# Reading an antibody interface on SecA

The surface covered here lies on a sequence from SecA, a preprotein translocase subunit from Bacillaceae. It combines leucine-rich strands with charged loops, and the binder is an antibody Fv.

Target sequence: MFAVHFFEKKNLLLSQLLNRVPTEGEDLKIKGRKAKVTSVTNVDEKIVHVQVVVETVTKSKFVVDNAKKKKK

Starting binder: VH: EVQLVESGGGLVQPGGSLRLSCAASGYDIEVFAMNWVRQAPGKGLEWMGWINTYTGNTIYADSVKGRFTFSLDTSKSTAYLQMNSLRAEDTAVYYCARNDIYLNLAYWGQGTLVTVSS VL: DIQMTQSPSSLSASVGDRVTITCKASQNVSSYLAWYQQKPGKAPKALIYSASRLQSGVPYRFSGSGSGTDFTLTISSLQPEDFATYYCQQYYNVPLTFGQGTKVEIK

Backbone model:
């Protein structure tokens, strides 16, 4: 069990206890966003820092079409 | 400012159920694990378990395993403690407490009292 | 499970005294040890983390030391507001476990 701290540059995204440590180059999802591990640093026997690059994903927000109301 | 506020405590009969809430503000609840800690009147502190607020994974202390369930509603920034099959020895003040980056319990709520009595 | 044993269970001291509380772990917990202060009717307050690091906002008269299995909380000059119960807690392994507490009473 490791304390894994996920950083985007200096910004802490996530600090959780995990059963495994991600590896460099691994693709992840963090808070629904795609991320890639760029480095892994063991701070001590239980604490690991993981640098990621988070894809800026703007999911298309589907707005209810007002045309459906008019057809009724 | 990080704040944790417990609610939902009260009087309940043995065998009954109660759900406690822990409302978190001042941070993104998914970032740090949430712990539940209880203290019987005049007694010490007992860790009950935690929920990984990112994955939803839980760990329970043996004393509550099978009877208590942790859950999460991230849209409300709230963690929940469902207590079932309550016993007199479950009478306690119930706290939620959040880990810090160094894994200690740096932030605590004010607690909510649960009394299990006929 | 890792058992945490505090000594003494209670003590009385005068304002200005140096107070020392010890905590022993049944297994090596490295430096994953915290100290908490609790006043009657209040939530615990974090004092020390990582065995010796002072939590933000905590007066510097509080200090912690130790590693492995033997740990100490020291109050260098006891103040009236330090009347409380003190708990050590290991966070090296689950289940997280607390010491039984040390009640500090002001003479």
């Amino acid at each position: 069990m490791f304390a894994v701290h996920f950083f985007e540059k200096k910004n802490l995204l996530l600090s959780q206890l995990l059963n495994r440590v991600p590896t460099e180059g691994e693709d992840l999802k963090i808070k629904g966003r795609k991320a890639k591990v760029t480095s892994v640093t063991n701070v001590d026997e239980k604490i690991v820092h993981v640098q990621v690059v988070v894809e800026t994903v703007t999911k298309s927000k589907f707005v209810v079409d007002n045309a459906k109301k008019k057809k009724k | 400012e990080v704040q944790l506020v417990e609610s939902g405590g009260g009087l309940v009969q043995p065998g009954g159920s109660l759900r406690l809430s822990c409302a978190a503000s001042g941070y993104d609840i998914e970032v740090f694990a949430m712990n539940w800690v209880r203290q019987a009147p005049g007694k010490g502190l007992e860790w009950m378990g935690w929920i990984n607020t990112y994955t939803g994974n839980t760990i329970y202390a043996d004393s509550v395993k099978g009877r208590f369930t942790f859950s999460l509603d991230t849209s409300k920034s709230t963690a929940y403690l469902q207590m079932n099959s309550l016993r007199a020895e479950d009478t306690a003040v119930y706290y939620c407490a959040r880990n810090d980056i160094y894994l200690n319990l740096a932030y605590w709520g004010q607690g909510t009292l649960v009394t299990v009595s006929s | 499970d890792i058992q945490m044993t505090q000594s003494p269970s209670s003590l009385s001291a005068s304002v200005g005294d140096r107070v020392t509380i010890t905590c022993k772990a049944s297994q090596n917990v490295s430096s994953y040890l915290a100290w908490y202060q609790q006043k009657p009717g209040k939530a615990p307050k974090a004092l020390i983390y990582s065995a010796s690091r002072l939590q933000s906002g905590v007066p510097y008269r509080f200090s912690g030391s130790g590693s492995g299995t033997d740990f100490t909380l020291t109050i260098s000059s006891l103040q009236p507001e330090d009347f409380a119960t003190y708990y050590c807690q290991q966070y090296y392994n689950v289940p997280l476990t607390f010491g039984q507490g040390t009640k500090v009473e002001i003479k």

All structures and outcomes are model predictions, so experiments might show something different. Numbering runs sequentially along each chain. Binder residues are labelled HC (heavy chain) or LC (light chain), and unlabelled residues belong to the target. Each step mutates the current lead, the best design so far, and is compared with it.

## Contacts from both chains

Q: HC D28 forms a salt bridge with K31, HC N52 touches Q16 and hydrogen-bonds to the L17 backbone, and LC Y92 bonds to E45 and K46. If you tried HC D28T, HC N52H and LC Y92E together, what would you anticipate?

A: A predicted decline. The variant cannot be placed reliably on the target. Disturbing several polar contacts may be responsible, but no single mutation can be blamed.

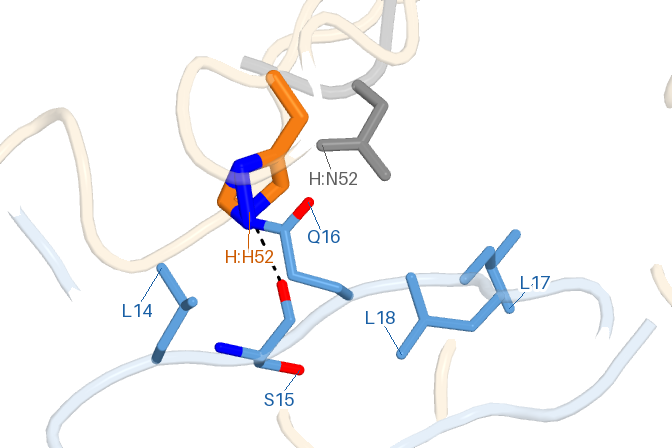
HC N52H near target Q16 and L17, with the old side chain gray, the new one orange and target residues blue. In every panel, a dashed line is a polar contact in that particular model; the text follows the consensus of the predictions, so the two can differ.

Q: HC I101 rests against H5 and bonds to it through its backbone. Does HC I101L weaken or strengthen predicted binding?

A: Neither; it holds steady, and the lead stays. Leucine keeps both contacts and also reaches L12. The backbone bond probably cares little about side-chain branching.

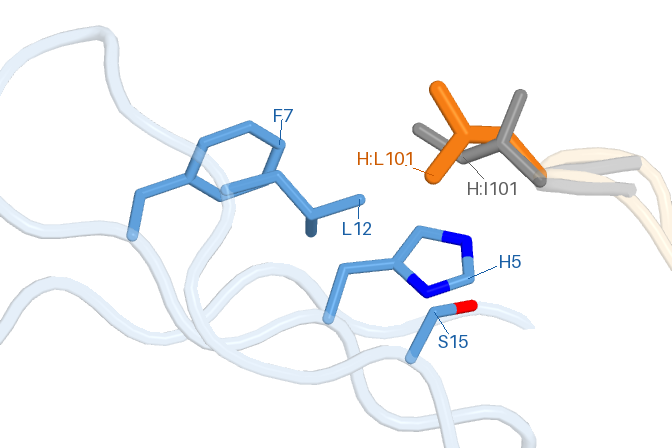
HC I101L with target H5, F7 and L12.

Q: LC N93 hydrogen-bonds to K46. Is the LC N93D variant a stronger predicted binder than the current lead?

A: No, equivalent, so it is set aside. Aspartate could pair with lysine but makes no lasting contact, suggesting that the original bond contributes little.

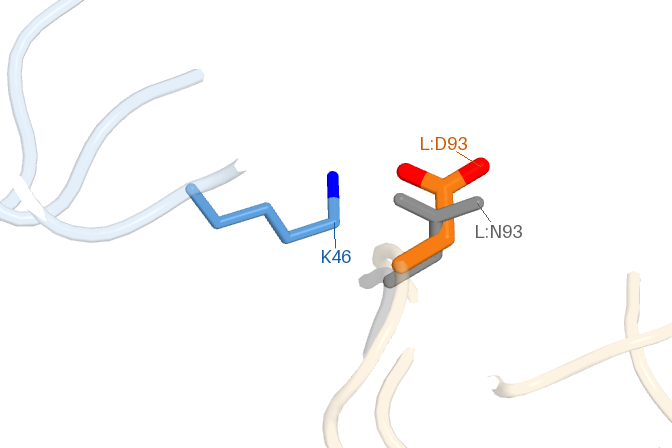
LC N93D with target K46.

Q: HC T53 bonds to Q16, HC I101 holds H5, and LC Y32 bonds to D44 while touching E45 and K46. Could you say whether combining HC T53L, HC I101Y and LC Y32K is favourable?

A: It is predicted to be neutral and is not kept. The leucine only grazes Q16. The tyrosine holds H5, reaches I47 and bonds to H49, while the lysine forms a salt bridge with D44. The binder shifts, losing bonds from HC A33 to Q16 and LC Y92 to E45, so gains and losses may cancel.

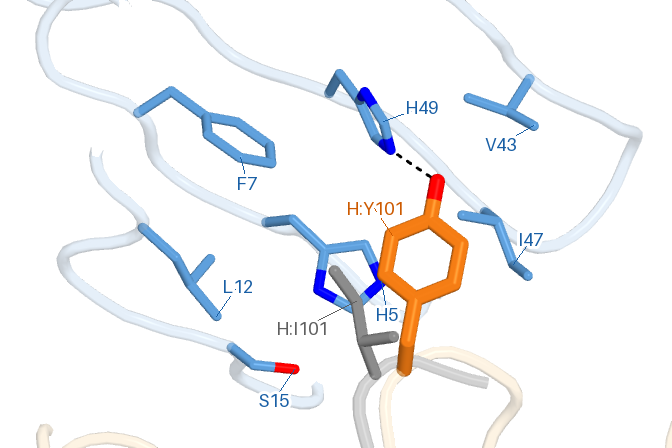
HC I101Y with target H5, I47 and H49.

## The heavy chain along the L12–L17 strand

Q: HC V31 covers L12, L13 and L14 and makes backbone bonds to S15 and Q16. HC F32 touches L12 and S15. HC Y54 contacts L14, Q16 and I30 and bonds to the K29 and I30 backbone. How would you rate HC V31A, HC F32Y and HC Y54F together?

A: Harmful to predicted binding, most likely, and no dependable pose emerges. Lost nonpolar bulk, an added hydroxyl or a removed one could each contribute.

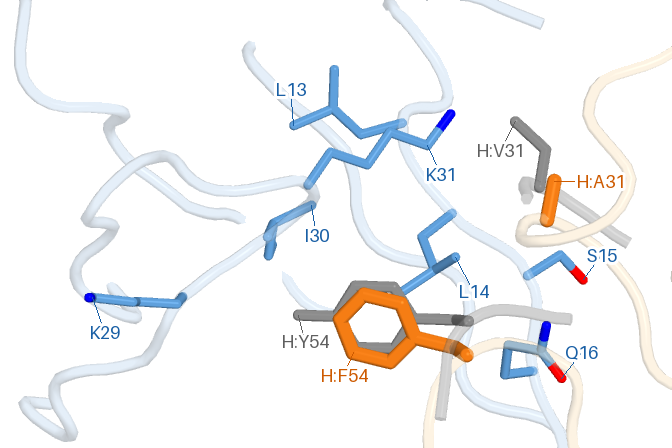
HC Y54F and HC V31A with target L14, Q16 and I30.

Q: HC V31 still lies over the leucines. Is HC V31M an improvement or a regression?

A: Neither; it is predicted to perform on par, and valine stays. Methionine is longer and more flexible, but its placement is too uncertain to explain the tie.

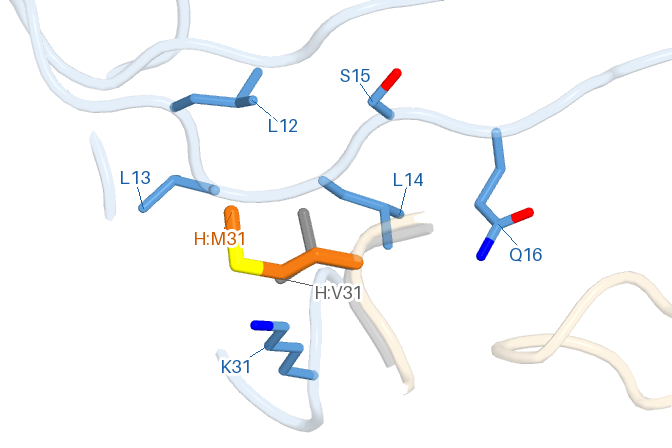
HC V31M with target L12, L13 and L14.

Q: HC W50 leans against L17. What would you expect from HC W50F?

A: Essentially no predicted change, so tryptophan remains. Phenylalanine still meets L17, suggesting that the smaller ring supplies enough nonpolar surface.

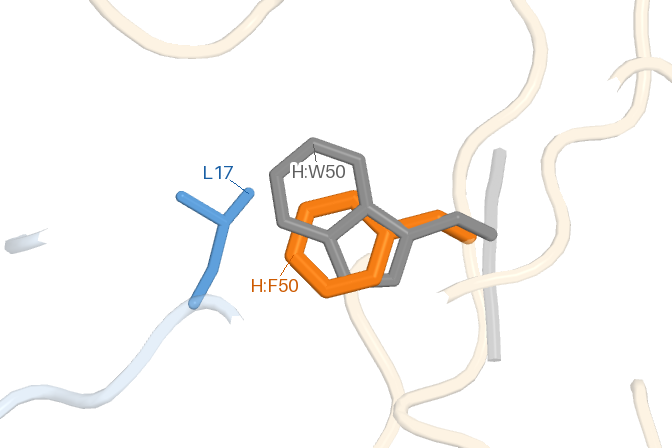
HC W50F with target L17.

Q: Returning to HC V31, against the leucines and bonded to S15 and Q16, does HC V31T weaken or strengthen binding?

A: It strengthens predicted binding and becomes the current lead. Threonine keeps L12, L14 and the S15 backbone bond and adds a hydrogen bond to K31. The L13 and Q16 contacts go, as does HC Y54's contact with I30. A valine-like shape with a hydroxyl probably suits this boundary between leucines and a lysine.

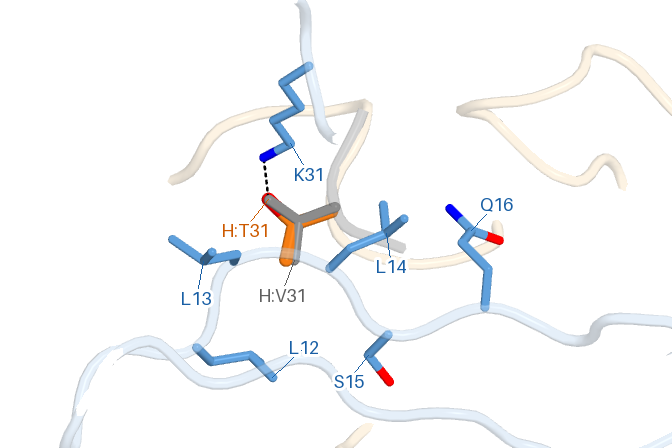
HC V31T with target L12, L14, S15 and K31.

## The light chain at the D44–K46 loop

Q: LC Y32 now bonds to D44 and lies against K46 and I47. Is the LC Y32G variant a stronger binder?

A: No, it is predicted to be weaker. Glycine keeps no stable target contact, presumably because it has no side chain to span the gap.

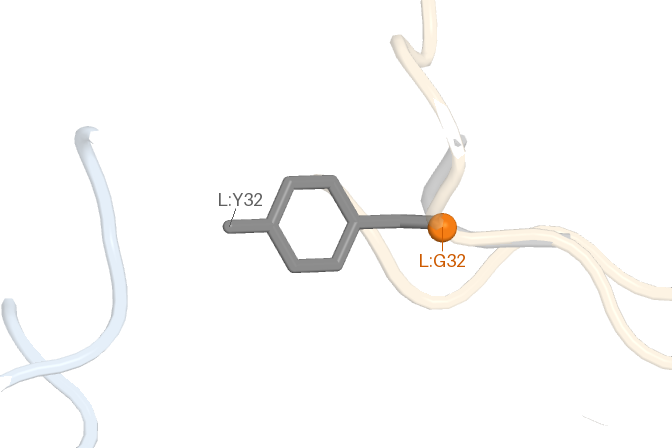
LC Y32G, with the previous binder overlaid on the new pose and no target residues drawn.

Q: Given that same LC Y32 contact with D44, K46 and I47, would you call LC Y32V favourable?

A: No, the prediction is unfavourable, and the pose is unresolved. Reach and a hydrogen-bond donor for D44 may be what matters: tyrosine and the earlier lysine have both, whereas valine and glycine side chains offer neither.

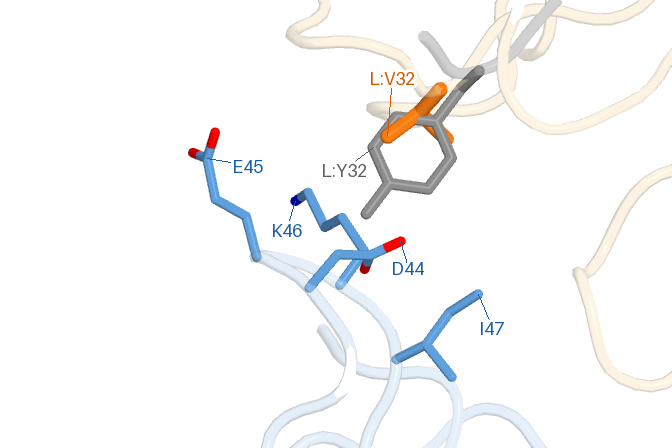
LC Y32V with target D44, K46 and I47.

## The heavy chain around Q16 and K31

Q: HC T31 touches L12 and L14 and bonds to S15 and K31. How do you rate HC T31A?

A: Most likely harmful to predicted binding. Of those contacts, only the S15 backbone bond survives, and HC F32 also loses L12. Threonine's side chain therefore seems to contribute beyond the backbone pairing.

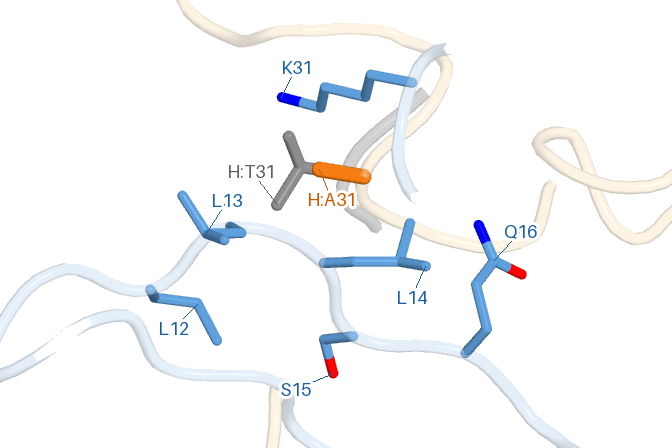
HC T31A with target L12, L14, S15 and K31.

Q: HC N52 touches Q16 and bonds to the L17 backbone. Does HC N52K improve on the current lead or regress?

A: It is a large predicted regression, with no trustworthy pose. A compact amide may fit here better than a long, charged chain. The bulkier histidine also appeared in a weaker variant, though with other mutations.

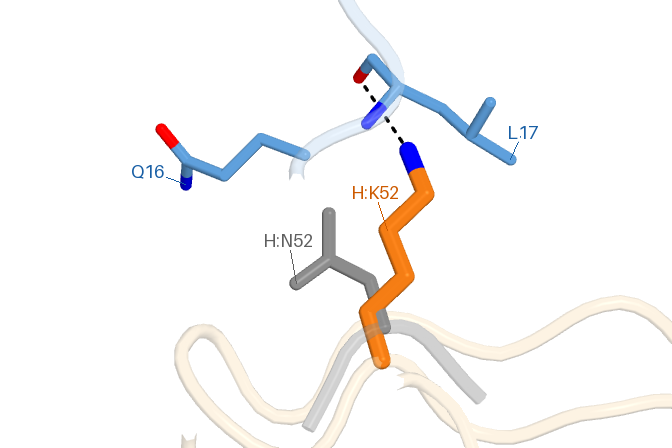
HC N52K with target Q16 and L17.

Q: HC F32 sits against L12 and S15. If you tried HC F32M, what would you anticipate?

A: A steep predicted decline, leaving the binder's position uncertain. Both residues are nonpolar, so phenylalanine's rigid, flat shape may be what counts.

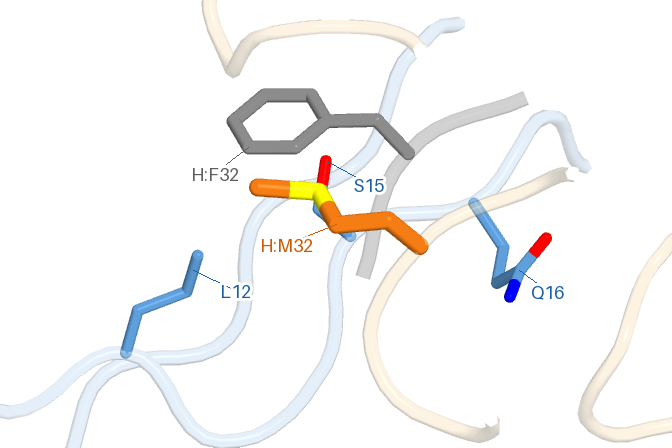
HC F32M with target L12 and S15.

Q: HC Y54 contacts L14, Q16 and K31 and bonds to the K29 and K31 backbone. HC I101 holds H5, and HC L103 touches A3 and I47. Do HC Y54I, HC I101R and HC L103V together weaken or strengthen binding?

A: They greatly weaken predicted binding, and no convincing arrangement appears. They remove a hydrogen-bonding group, add a charge and shorten a nonpolar side chain, with effects that cannot be separated.

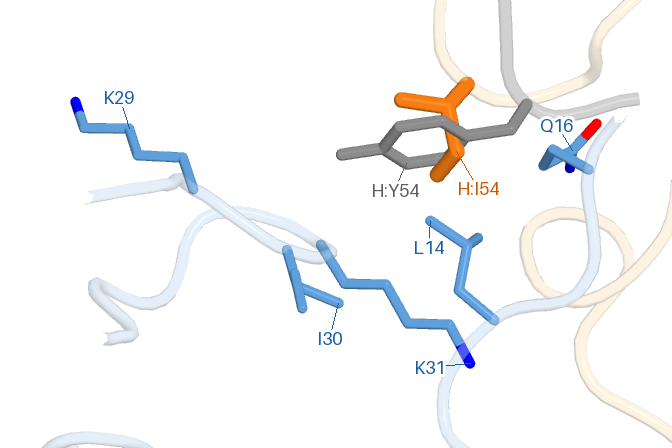
HC Y54I with target L14, Q16 and K31.

Q: HC Y54 still bridges L14 and Q16 to the K29–K31 stretch. Is the HC Y54Q variant a stronger binder?

A: Yes, it is predicted to be far stronger and becomes the current lead. Glutamine keeps L14 and the K31 backbone bond. HC E30 gains contact with K31 and HC W50 with M1, while HC N52 loses its L17 bond. A neutral polar group appears to suit the site, but these contacts do not explain so large a gain.

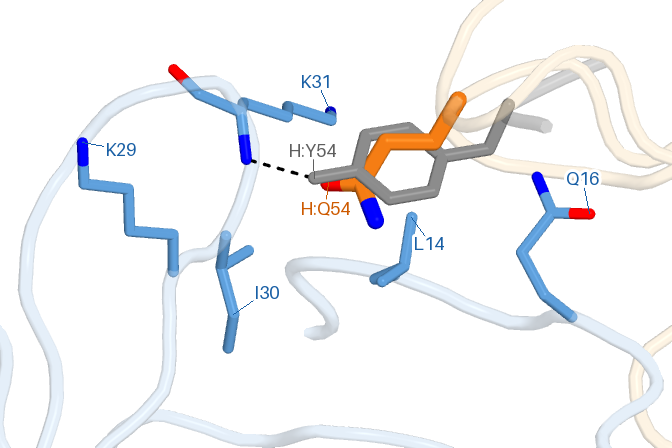
HC Y54Q with target L14, Q16 and K31.

Q: HC A33 only brushes S15 and Q16, HC Q54 touches L14 and bonds to K31, and LC Y92 touches and bonds to E45 and K46. Is combining HC A33R, HC Q54Y and LC Y92N favourable?

A: Yes, it is predicted to be favourable, and all three carry forward. Arginine lies against L17, plausibly through its long hydrocarbon stem. Tyrosine regains Q16 and K31 packing while keeping the backbone bond. Asparagine gives up E45 but bonds to K46 through both backbone and side chain. HC N52 gains a bond to Q16 as HC E30 loses one. The credit belongs to the combination, especially since glutamine beat tyrosine when compared alone.

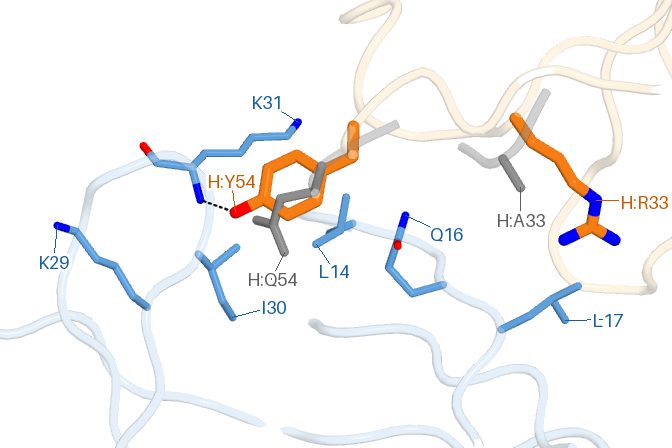
HC Q54Y and HC A33R with target L14, Q16, L17 and K31.

Q: The restored HC Y54 touches L14, Q16 and K31 and bonds to the K31 backbone. How would you rate HC Y54R?

A: Most likely very harmful to predicted binding, with no settled pose. Arginine can donate hydrogen bonds, but its positive charge may be unwelcome near K29 and K31.

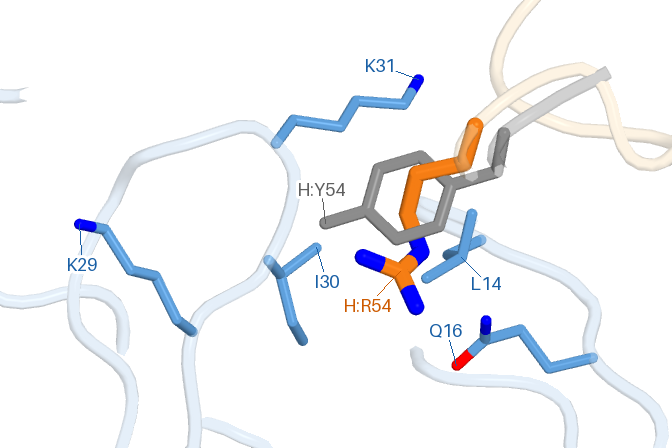
HC Y54R with target L14, K29 and K31.

## The whole interface

The best design overall carries HC V31T, HC A33R and LC Y92N, with HC position 54 back at tyrosine. It is predicted to bind far better than the start, and its interface is modelled with confidence.

Final binder: VH: EVQLVESGGGLVQPGGSLRLSCAASGYDIETFRMNWVRQAPGKGLEWMGWINTYTGNTIYADSVKGRFTFSLDTSKSTAYLQMNSLRAEDTAVYYCARNDIYLNLAYWGQGTLVTVSS VL: DIQMTQSPSSLSASVGDRVTITCKASQNVSSYLAWYQQKPGKAPKALIYSASRLQSGVPYRFSGSGSGTDFTLTISSLQPEDFATYYCQQYNNVPLTFGQGTKVEIK

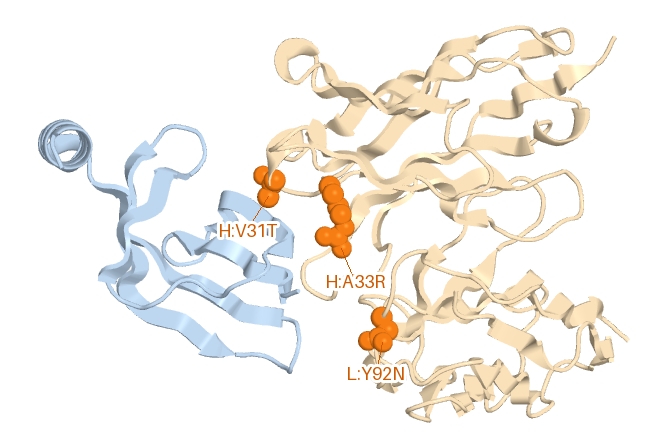
The final complex, with the target pale blue, the binder pale orange and side chains that differ from the start as orange spheres.

Along the L12–L17 strand, the predictions favor threonine at HC 31, pairing with the S15 backbone and bonding to K31. They also favor phenylalanine at HC 32 against L12, and asparagine at HC 52 beside Q16. HC 54 does best with a neutral residue that bonds to the K31 backbone: glutamine, or tyrosine in the final combination. L17 accepts either tryptophan or phenylalanine at HC 50, and H5 accepts isoleucine or leucine at HC 101.

At the D44–K46 loop, the predictions favor a long hydrogen-bond donor such as tyrosine at LC 32. Arginine at HC 33 and asparagine at LC 92 are supported only in combination, and the HC D28 salt bridge and HC L103 packing are never tested alone. The substitutions to avoid are alanine at HC 31, methionine at HC 32, lysine at HC 52, arginine at HC 54, and glycine or valine at LC 32.